# Designing a nanobody against a DUF3168 domain-containing protein

The target, a DUF3168 domain-containing protein from Rhodobacterales: MSYATSAALQMAIYDALQSDSAVSSVLSGHIYDALPSGSLPAIYALIGTEEARDRSDKTHSATLYLVTIRVISESAGFVGAKQAAGAICDAILGSNMVMTRGAISGCWFDRAYARSLKSGGREVSLRFRFHVDDRAITTV

The starting nanobody (VHH): QVQLVESGGGLVQAGGSLRLSCAASGFIFSYHTMYWYRQAPGKEREWVAAIMPTSGAAEYADSVKGRFTISRDNAKNTVYLQMNSLKPEDTAVYYCYVLKGRPYWGQGTQVTVSA

Folding the sequences together gives this model.
């Protein structure tokens, strides 16, 4: 198992979301890999937690990544957050993401949940599965 | 209209330093990861470095780690590449790159490192 493709995957996901017109229409570019200092926008997406599991065989390095993307909205209803989450799903599942290292060989929706926040806002949390091959058996 | 303009290339002796700049326009610079690529004569274009907009997290190709530093100034819409301890193998045309719906490349700046 290799975690060497993790940063490349995060950049590819970020680029795919910022490049998508439907996502841009709903989020206005408010997509983060780390929360900015200061006040937050009324709606945004955060590329959040990641889990990595080995999928290597005898000749190829491969990793399964479980990546969470959170949509956070200050609105009292779920429609805005769910619209953004739907656009994110379409962008992730419909794009041909190119990585600086490694290659995505599979991408699937895993699960979602929606919840109310203590602040009075809403969260929709999406998790995707990425099967990533690293052709270079590291060290090449 | 997306435009990327590199500058700062030149001739330098091995062990020397150069700082490249890329001035960007025609898009919201602070939304996008910025990249440096390079292409040596007779070789394919290869990735060198990338910097994310919000976290400022930077990633490097193994061949340049510890010698090159990418940085950005969102107020000036400019990305930089500080290249230290230069080797003849670093000789290439260096390109600024952004993905915004489709790939956009600058015209490149020549870096030549003499032995």
């Amino acid at each position: 198992m290799s975690y060497a493709t993790s940063a490349a995957l995060q950049m590819a996901i970020y680029d795919a979301l910022q490049s998508d017109s439907a996502v841009s229409s709903v989020l206005s570019g408010h997509i983060y890999d780390a929360l900015p200092s200061g006040s937050l926008p009324a709606i945004y997406a955060l590329i959040g937690t990641e889990e990595a599991r080995d999928r290597s065989d005898k000749t190829h390095s491969a990793t399964l990544y479980l990546v969470t993307i959170r949509v956070i909205s200050e609105s009292a209803g779920f429609v805005g957050a769910k619209q953004a989450a739907g656009a994110i799903c379409d962008a992730i599942l419909g794009s041909n993401m190119v990585m600086t290292r490694g290659a995505i060989s599979g991408c699937w929706f895993d699960r979602a949940y929606a919840r109310s926040l203590k602040s009075g806002g809403r969260e929709v949390s999406l998790r995707f599965r990425f099967h990533v091959d690293d052709r270079a058996i590291t060290t090449v | 209209q997306v435009q990327l303009v590199e500058s700062g290339g030149g001739l330098v002796q091995a062990g020397g330093s150069l700082r490249l700049s890329c001035a960007a326009s025609g898009f919201i610079f602070s939304y996008h990861t910025m990249y440096w690529y390079r292409q040596a004569p007779g070789k394919e274009r290869e990735w060198v470095a990338a910097i994310m907009p919000t976290s400022g997290a930077a990633e490097y190709a193994d061949s340049v780690k510890g010698r090159f530093t990418i940085s950005r100034d969102n107020a000036k819409n400019t990305v930089y590449l500080q290249m230290n301890s230069l080797k003849p193998e670093d000789t290439a045309v260096y390109y600024c790159y952004v993905l915004k719906g489709r790939p956009y490349w600058g015209q490149g700046t020549q870096v030549t490192v003499s032995a």

The site is a helical face of the target, bearing Ala7, Met11, Tyr14, Asp15, Gln18 and Ser19, together with nearby loop residues Gly29, Tyr32, Asp33 and Thr100. The nanobody's CDR1 lies against Tyr14, Asp15 and Gln18, its CDR2 spans Met11, Tyr14 and Asp33, and its CDR3 reaches Ser19. All structures and outcomes here are computed predictions, untested by experiment.

Residues are numbered sequentially along each chain, not by an antibody scheme. Each trial mutates the running best, which at first is the starting nanobody.

## Trial 1: Lys100→Arg

The Lys100→Arg variant is predicted to bind on par with the running best. The binder's Lys100, in CDR3, only grazes the target's Ser19, and arginine does the same. One long, positive side chain replaces another without finding a new partner, and the mutation is not kept.

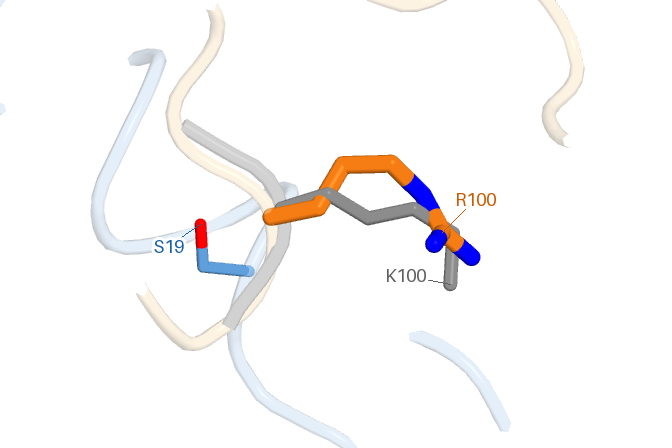
Lys100→Arg beside the target's Ser19, with the old side chain in gray, the new one in orange and the target in blue. Each close-up shows one of several predicted models, with close polar atoms joined by dashes; the text counts only contacts that most of the models share.

## Trial 2: Tyr31→Arg

At a first look, Tyr31→Arg seems neutral for predicted binding. In CDR1, Tyr31 hydrogen bonds through its backbone to the target's Tyr14 and Gln18. It also rests against Ser28 and Gly29 and bonds to the Ser28 backbone. Arginine preserves all these hydrogen bonds and packs against Gln18 and Gly29, so the aromatic ring appears dispensable. The running best is unchanged.

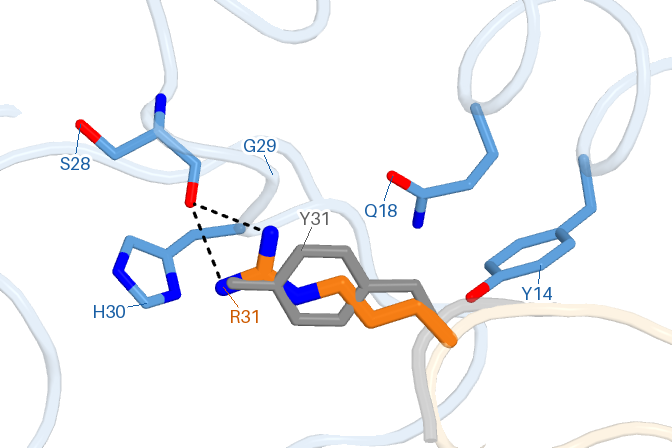
Tyr31→Arg with the target's Tyr14, Gln18, Ser28 and Gly29.

## Trial 3: Pro53→Ile + Ser55→Gly

With Pro53→Ile + Ser55→Gly, interaction with the target is expected to be strongly disfavoured. In the running best, these CDR2 residues have distinct jobs: Pro53 packs against the target's Tyr14, and Ser55 hydrogen bonds to Asp33 through both backbone and side chain. The variant cannot be placed reliably on the target. Losing proline's rigidity and serine's hydroxyl could each unsettle the loop, but their effects cannot be separated here. Both mutations are discarded.

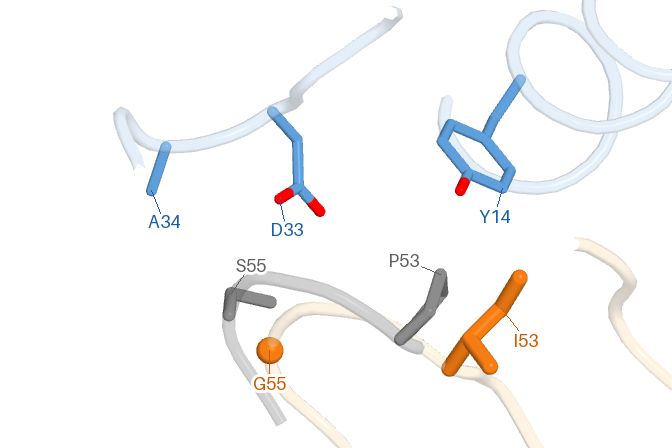
Pro53→Ile + Ser55→Gly near the target's Tyr14, Asp33 and Ala34.

## Trial 4: Ser55→Asn

Predicted binding of the Ser55→Asn variant is far weaker than that of the running best. Again no dependable binding arrangement emerges, this time from a single mutation. Asparagine can donate hydrogen bonds, but its amide is larger and reaches farther than a serine hydroxyl. The target's Asp33 probably needs a donor in just the place that serine offers one, and Ser55 stays.

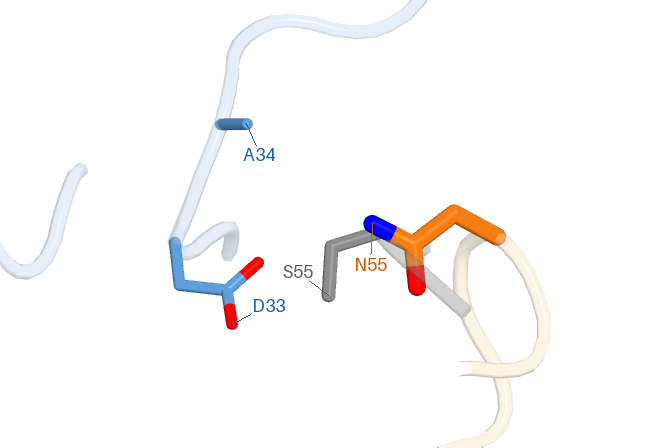
Ser55→Asn near the target's Asp33 and Ala34.

## Trial 5: Tyr31→Leu + His32→Phe

Tyr31→Leu + His32→Phe appears to make little difference to predicted binding. Leu31 gives up the contacts with the target's Ser28 but retains the backbone bonds to Tyr14 and Gln18 and the packing on Gly29. Next to it in CDR1, Phe32 lies against Gln18 as histidine does. The Ser28 contacts therefore seem to count for little, and the pair is not adopted.

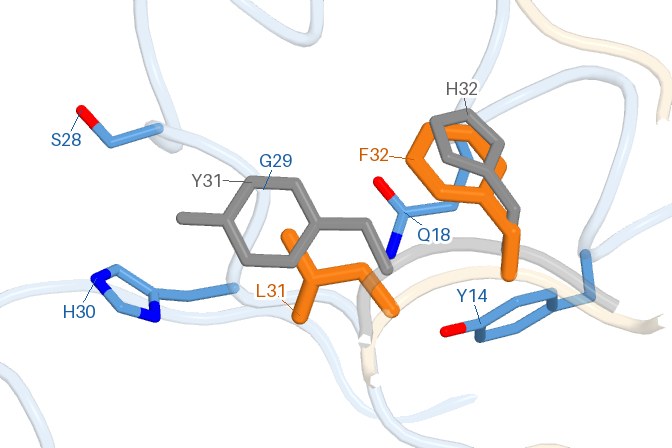
Tyr31→Leu + His32→Phe with the target's Tyr14, Gln18, Ser28 and Gly29.

## Trial 6: Tyr31→Leu + Thr33→Ile

Under Tyr31→Leu + Thr33→Ile, interaction with the target is predicted to be favoured. Leu31 behaves as in trial 5. Also in CDR1, Thr33 trades its hydrogen bond to the target's Asp15 for isoleucine's packing against Met11 and Tyr14. Elsewhere in the binder, Leu99 comes to rest on Asp15 and Met52 loses contact with Met11.

A methionine and a tyrosine ring form a natural seat for a hydrophobic side chain, while Asp15 still has a hydrogen-bond partner in the binder's Tyr35. This is a plausible explanation, although neither mutation is tested alone. Both are carried forward in the new running best.

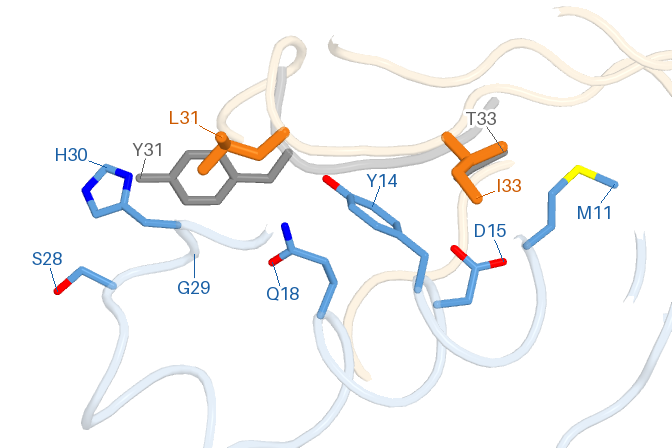
Tyr31→Leu + Thr33→Ile with the target's Met11, Tyr14, Asp15, Gln18 and Gly29.

## Trial 7: Ile33→Tyr + Leu99→Phe

The Ile33→Tyr + Leu99→Phe variant is modelled as binding more weakly than the running best. Tyr33 still touches the target's Met11 and Tyr14, and Phe99, in CDR3, adds Ser19 to leucine's contact with Asp15. However, the whole nanobody shifts. Its Leu31 and His32 gain packing on Gln18, while Leu31 leaves Gly29, Met52 leaves Tyr14 and Glu59 leaves Ala7. One or both rings may be too bulky for the original fit, and neither is retained.

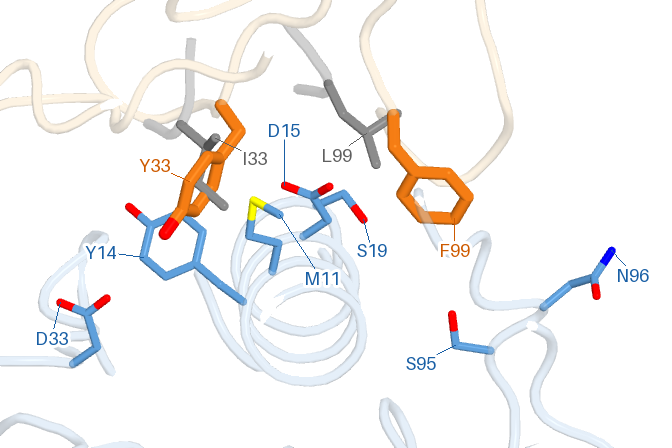
Ile33→Tyr + Leu99→Phe with the target's Met11, Tyr14, Asp15 and Ser19.

## Trial 8: Tyr35→Arg + Ala50→Val

Tyr35→Arg + Ala50→Val seems to hurt predicted binding. Tyr35, in CDR1, hydrogen bonds to the target's Asp15 and packs against both Asp15 and Thr100. Arginine replaces all this with a salt bridge to Asp15. In CDR2, Val50 touches Met11 as alanine does, and the binder gains contacts from Leu31 to Tyr32, Met52 to Met11 and the Thr54 backbone to Asp33.

These additions do not compensate. The cost may lie in losing the tyrosine ring, in crowding at position 50, or in both. The pair is dropped.

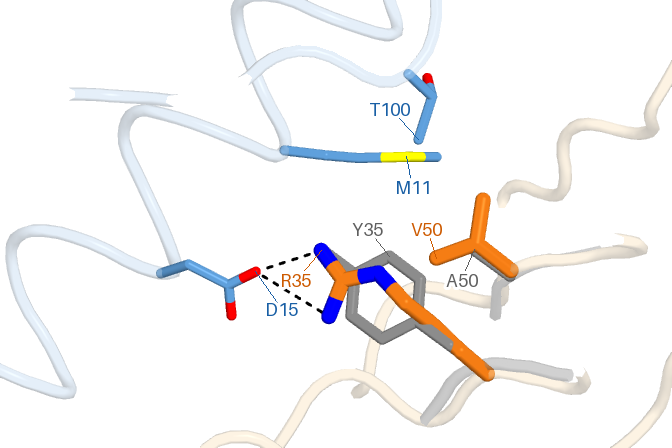
Tyr35→Arg + Ala50→Val with the target's Met11, Asp15 and Thr100.

## Trial 9: Pro53→Lys + Ser55→Lys

With Pro53→Lys + Ser55→Lys, binding is expected to be heavily disfavoured. Where proline packs on the target's Tyr14, Lys53 packs on Tyr14 and Tyr32 and hydrogen bonds to Tyr14 and the target's Ile31 backbone. Lys55, despite its positive charge, loses serine's bond to Asp33 and finds no lasting partner. The binder's Met52 also moves from Tyr14 to Met11. Losing the serine fits trials 3 and 4, though replacing proline may contribute too. The running best stands.

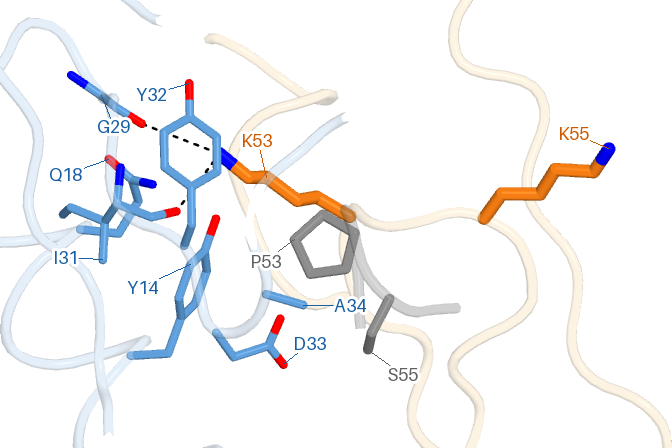
Pro53→Lys + Ser55→Lys with the target's Tyr14, Ile31, Tyr32 and Asp33.

## Trial 10: Leu31→Ala

The Leu31→Ala variant is computed to bind about as well as the running best. Shortening the side chain removes the packing on the target's Gly29 but leaves the backbone bonds to Tyr14 and Gln18 intact. This suggests that the position contributes mainly through its main chain. With nothing gained, Leu31 remains.

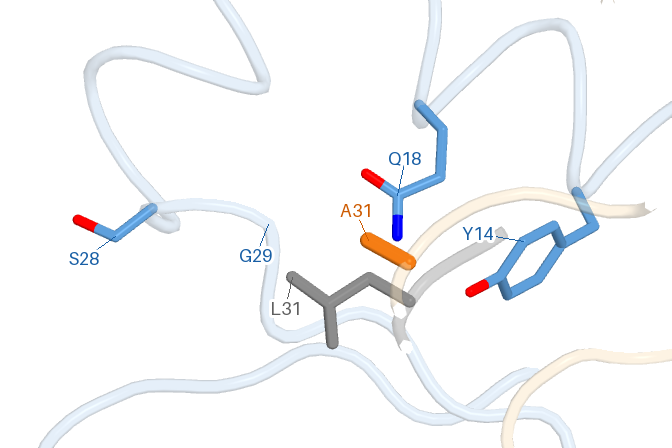
Leu31→Ala with the target's Tyr14, Gln18, Ser28 and Gly29.

## Trial 11: Tyr97→Ile + Gly101→Tyr

Tyr97→Ile + Gly101→Tyr looks harmful to predicted binding. Both positions lie in CDR3. Residue 97 has no persistent contact with the target in either form, and Tyr101 packs against the target's Ser19, which glycine only brushes in the running best. The contacts do not explain the loss. A change in loop shape is one possibility, since glycine permits backbone angles that tyrosine resists. Neither mutation is kept.

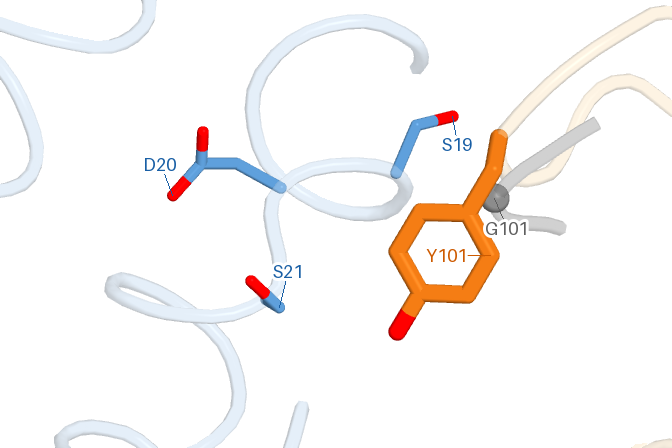
Gly101→Tyr near the target's Ser19, Asp20 and Ser21.

## Trial 12: Ala57→Arg

Under Ala57→Arg, interaction with the target is predicted to improve. Ala57, in CDR2, makes no sustained contact. Arginine reaches across to form a salt bridge with the target's Asp33 and a hydrogen bond with Gln10. Its length and its guanidinium group, which can serve two partners at once, probably account for the gain. Unlike the arginine in trial 8, it has no existing contact to give up. This variant becomes the running best.

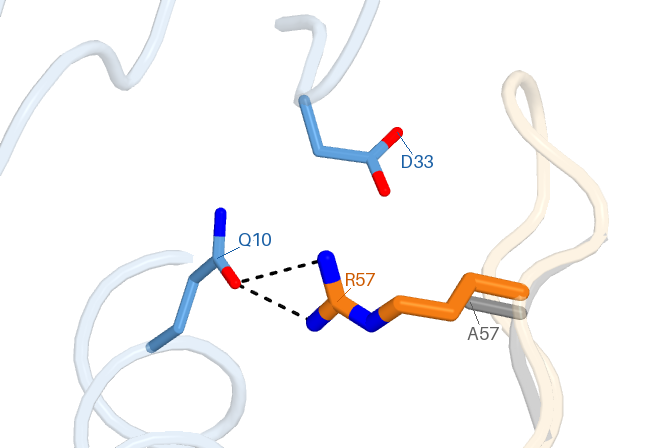
Ala57→Arg with the target's Gln10 and Asp33.

## Trial 13: Ile33→Val

Predicted binding of the Ile33→Val variant falls far below that of the running best. Isoleucine packs on the target's Met11 and Tyr14, whereas valine, one carbon shorter, touches Tyr14 and Asp15 and misses Met11. Valine also lacks the hydroxyl with which the original threonine bonds to Asp15. It thus seems to offer the advantage of neither residue, and Ile33 is retained.

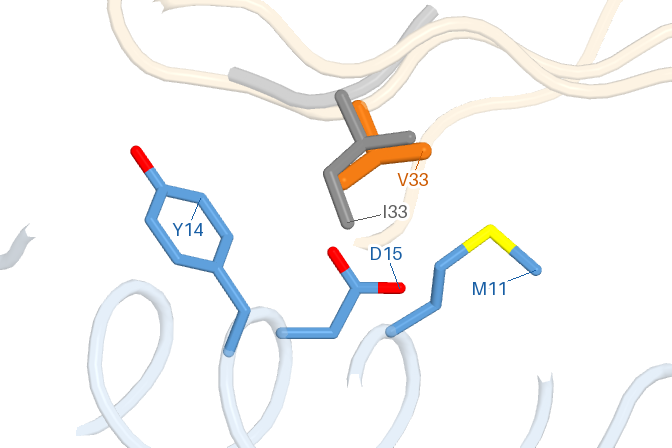
Ile33→Val with the target's Met11, Tyr14 and Asp15.

## Trial 14: Ala50→Ile

Ala50→Ile seems to damage predicted binding severely. Alanine's methyl group already touches the target's Met11, and with isoleucine there is no trustworthy model of the complex. The likely reason is lack of room, which would also fit the decline when valine occupies this position in trial 8. The binder keeps Ala50.

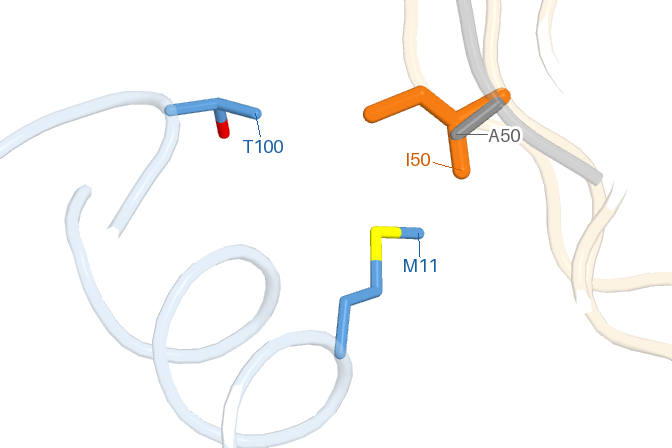
Ala50→Ile near the target's Met11 and Thr100.

## Trial 15: Leu31→Asn + Leu99→Asn

With Leu31→Asn + Leu99→Asn, binding is expected to be essentially unaffected. Asn31 loses the packing on the target's Gly29 but keeps the backbone bonds to Tyr14 and Gln18, and Asn99 lies against Asp15 as leucine does. Neither position appears to need a hydrophobic side chain. The running best is unchanged.

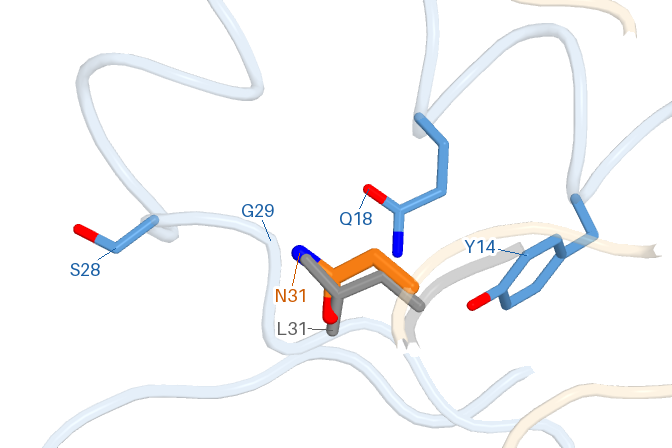
Leu31→Asn with the target's Tyr14, Gln18, Ser28 and Gly29.

## The resulting design

The best design overall comes from trial 12 and carries Tyr31→Leu + Thr33→Ile + Ala57→Arg. It is predicted to bind far better than the starting nanobody, and its interface is modelled with confidence.

Final sequence: QVQLVESGGGLVQAGGSLRLSCAASGFIFSLHIMYWYRQAPGKEREWVAAIMPTSGRAEYADSVKGRFTISRDNAKNTVYLQMNSLKPEDTAVYYCYVLKGRPYWGQGTQVTVSA

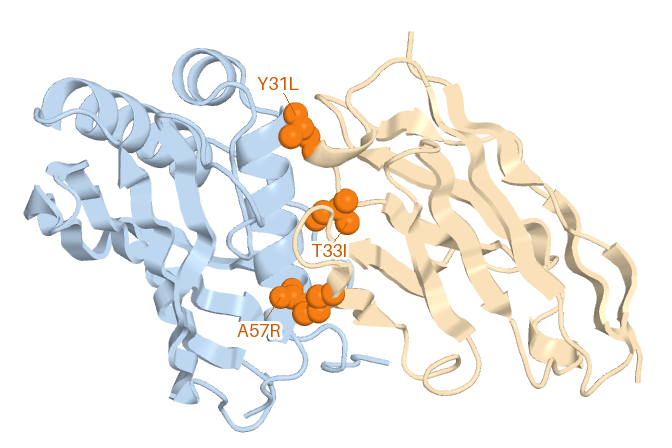
The whole final complex, with the target in pale blue, the binder in pale orange and the side chains that differ from the start as orange spheres.

## What this target wants from a binder

The predictions favour a close hydrophobic fit over the target's Met11 and Tyr14. That means isoleucine at binder position 33 and a small alanine at 50, with Met52 and Pro53 also resting on Tyr14. Around this patch they favour well-placed polar groups: Ser55 and Arg57 for the target's Asp33, with the arginine also reaching Gln10, and Tyr35 for Asp15. The binder's Trp47 and Glu59 complete the surface against Thr100, Ala7 and Met11.

Binder position 31 supplies backbone hydrogen bonds to Tyr14 and Gln18 and accepts a wide range of side chains. The predictions also tolerate Phe32, Asn99 and Arg100 in the variants tried.

They argue most clearly against shortening Ile33 to valine, enlarging Ala50 or replacing Ser55. Substitutions at Tyr35, Pro53, Tyr97 and Gly101, and aromatic rings at 33 and 99, also call for caution, though each is tested only alongside another mutation. Extra contacts alone are no guide: added charge is favoured where it reaches a partner and leaves the existing interface intact.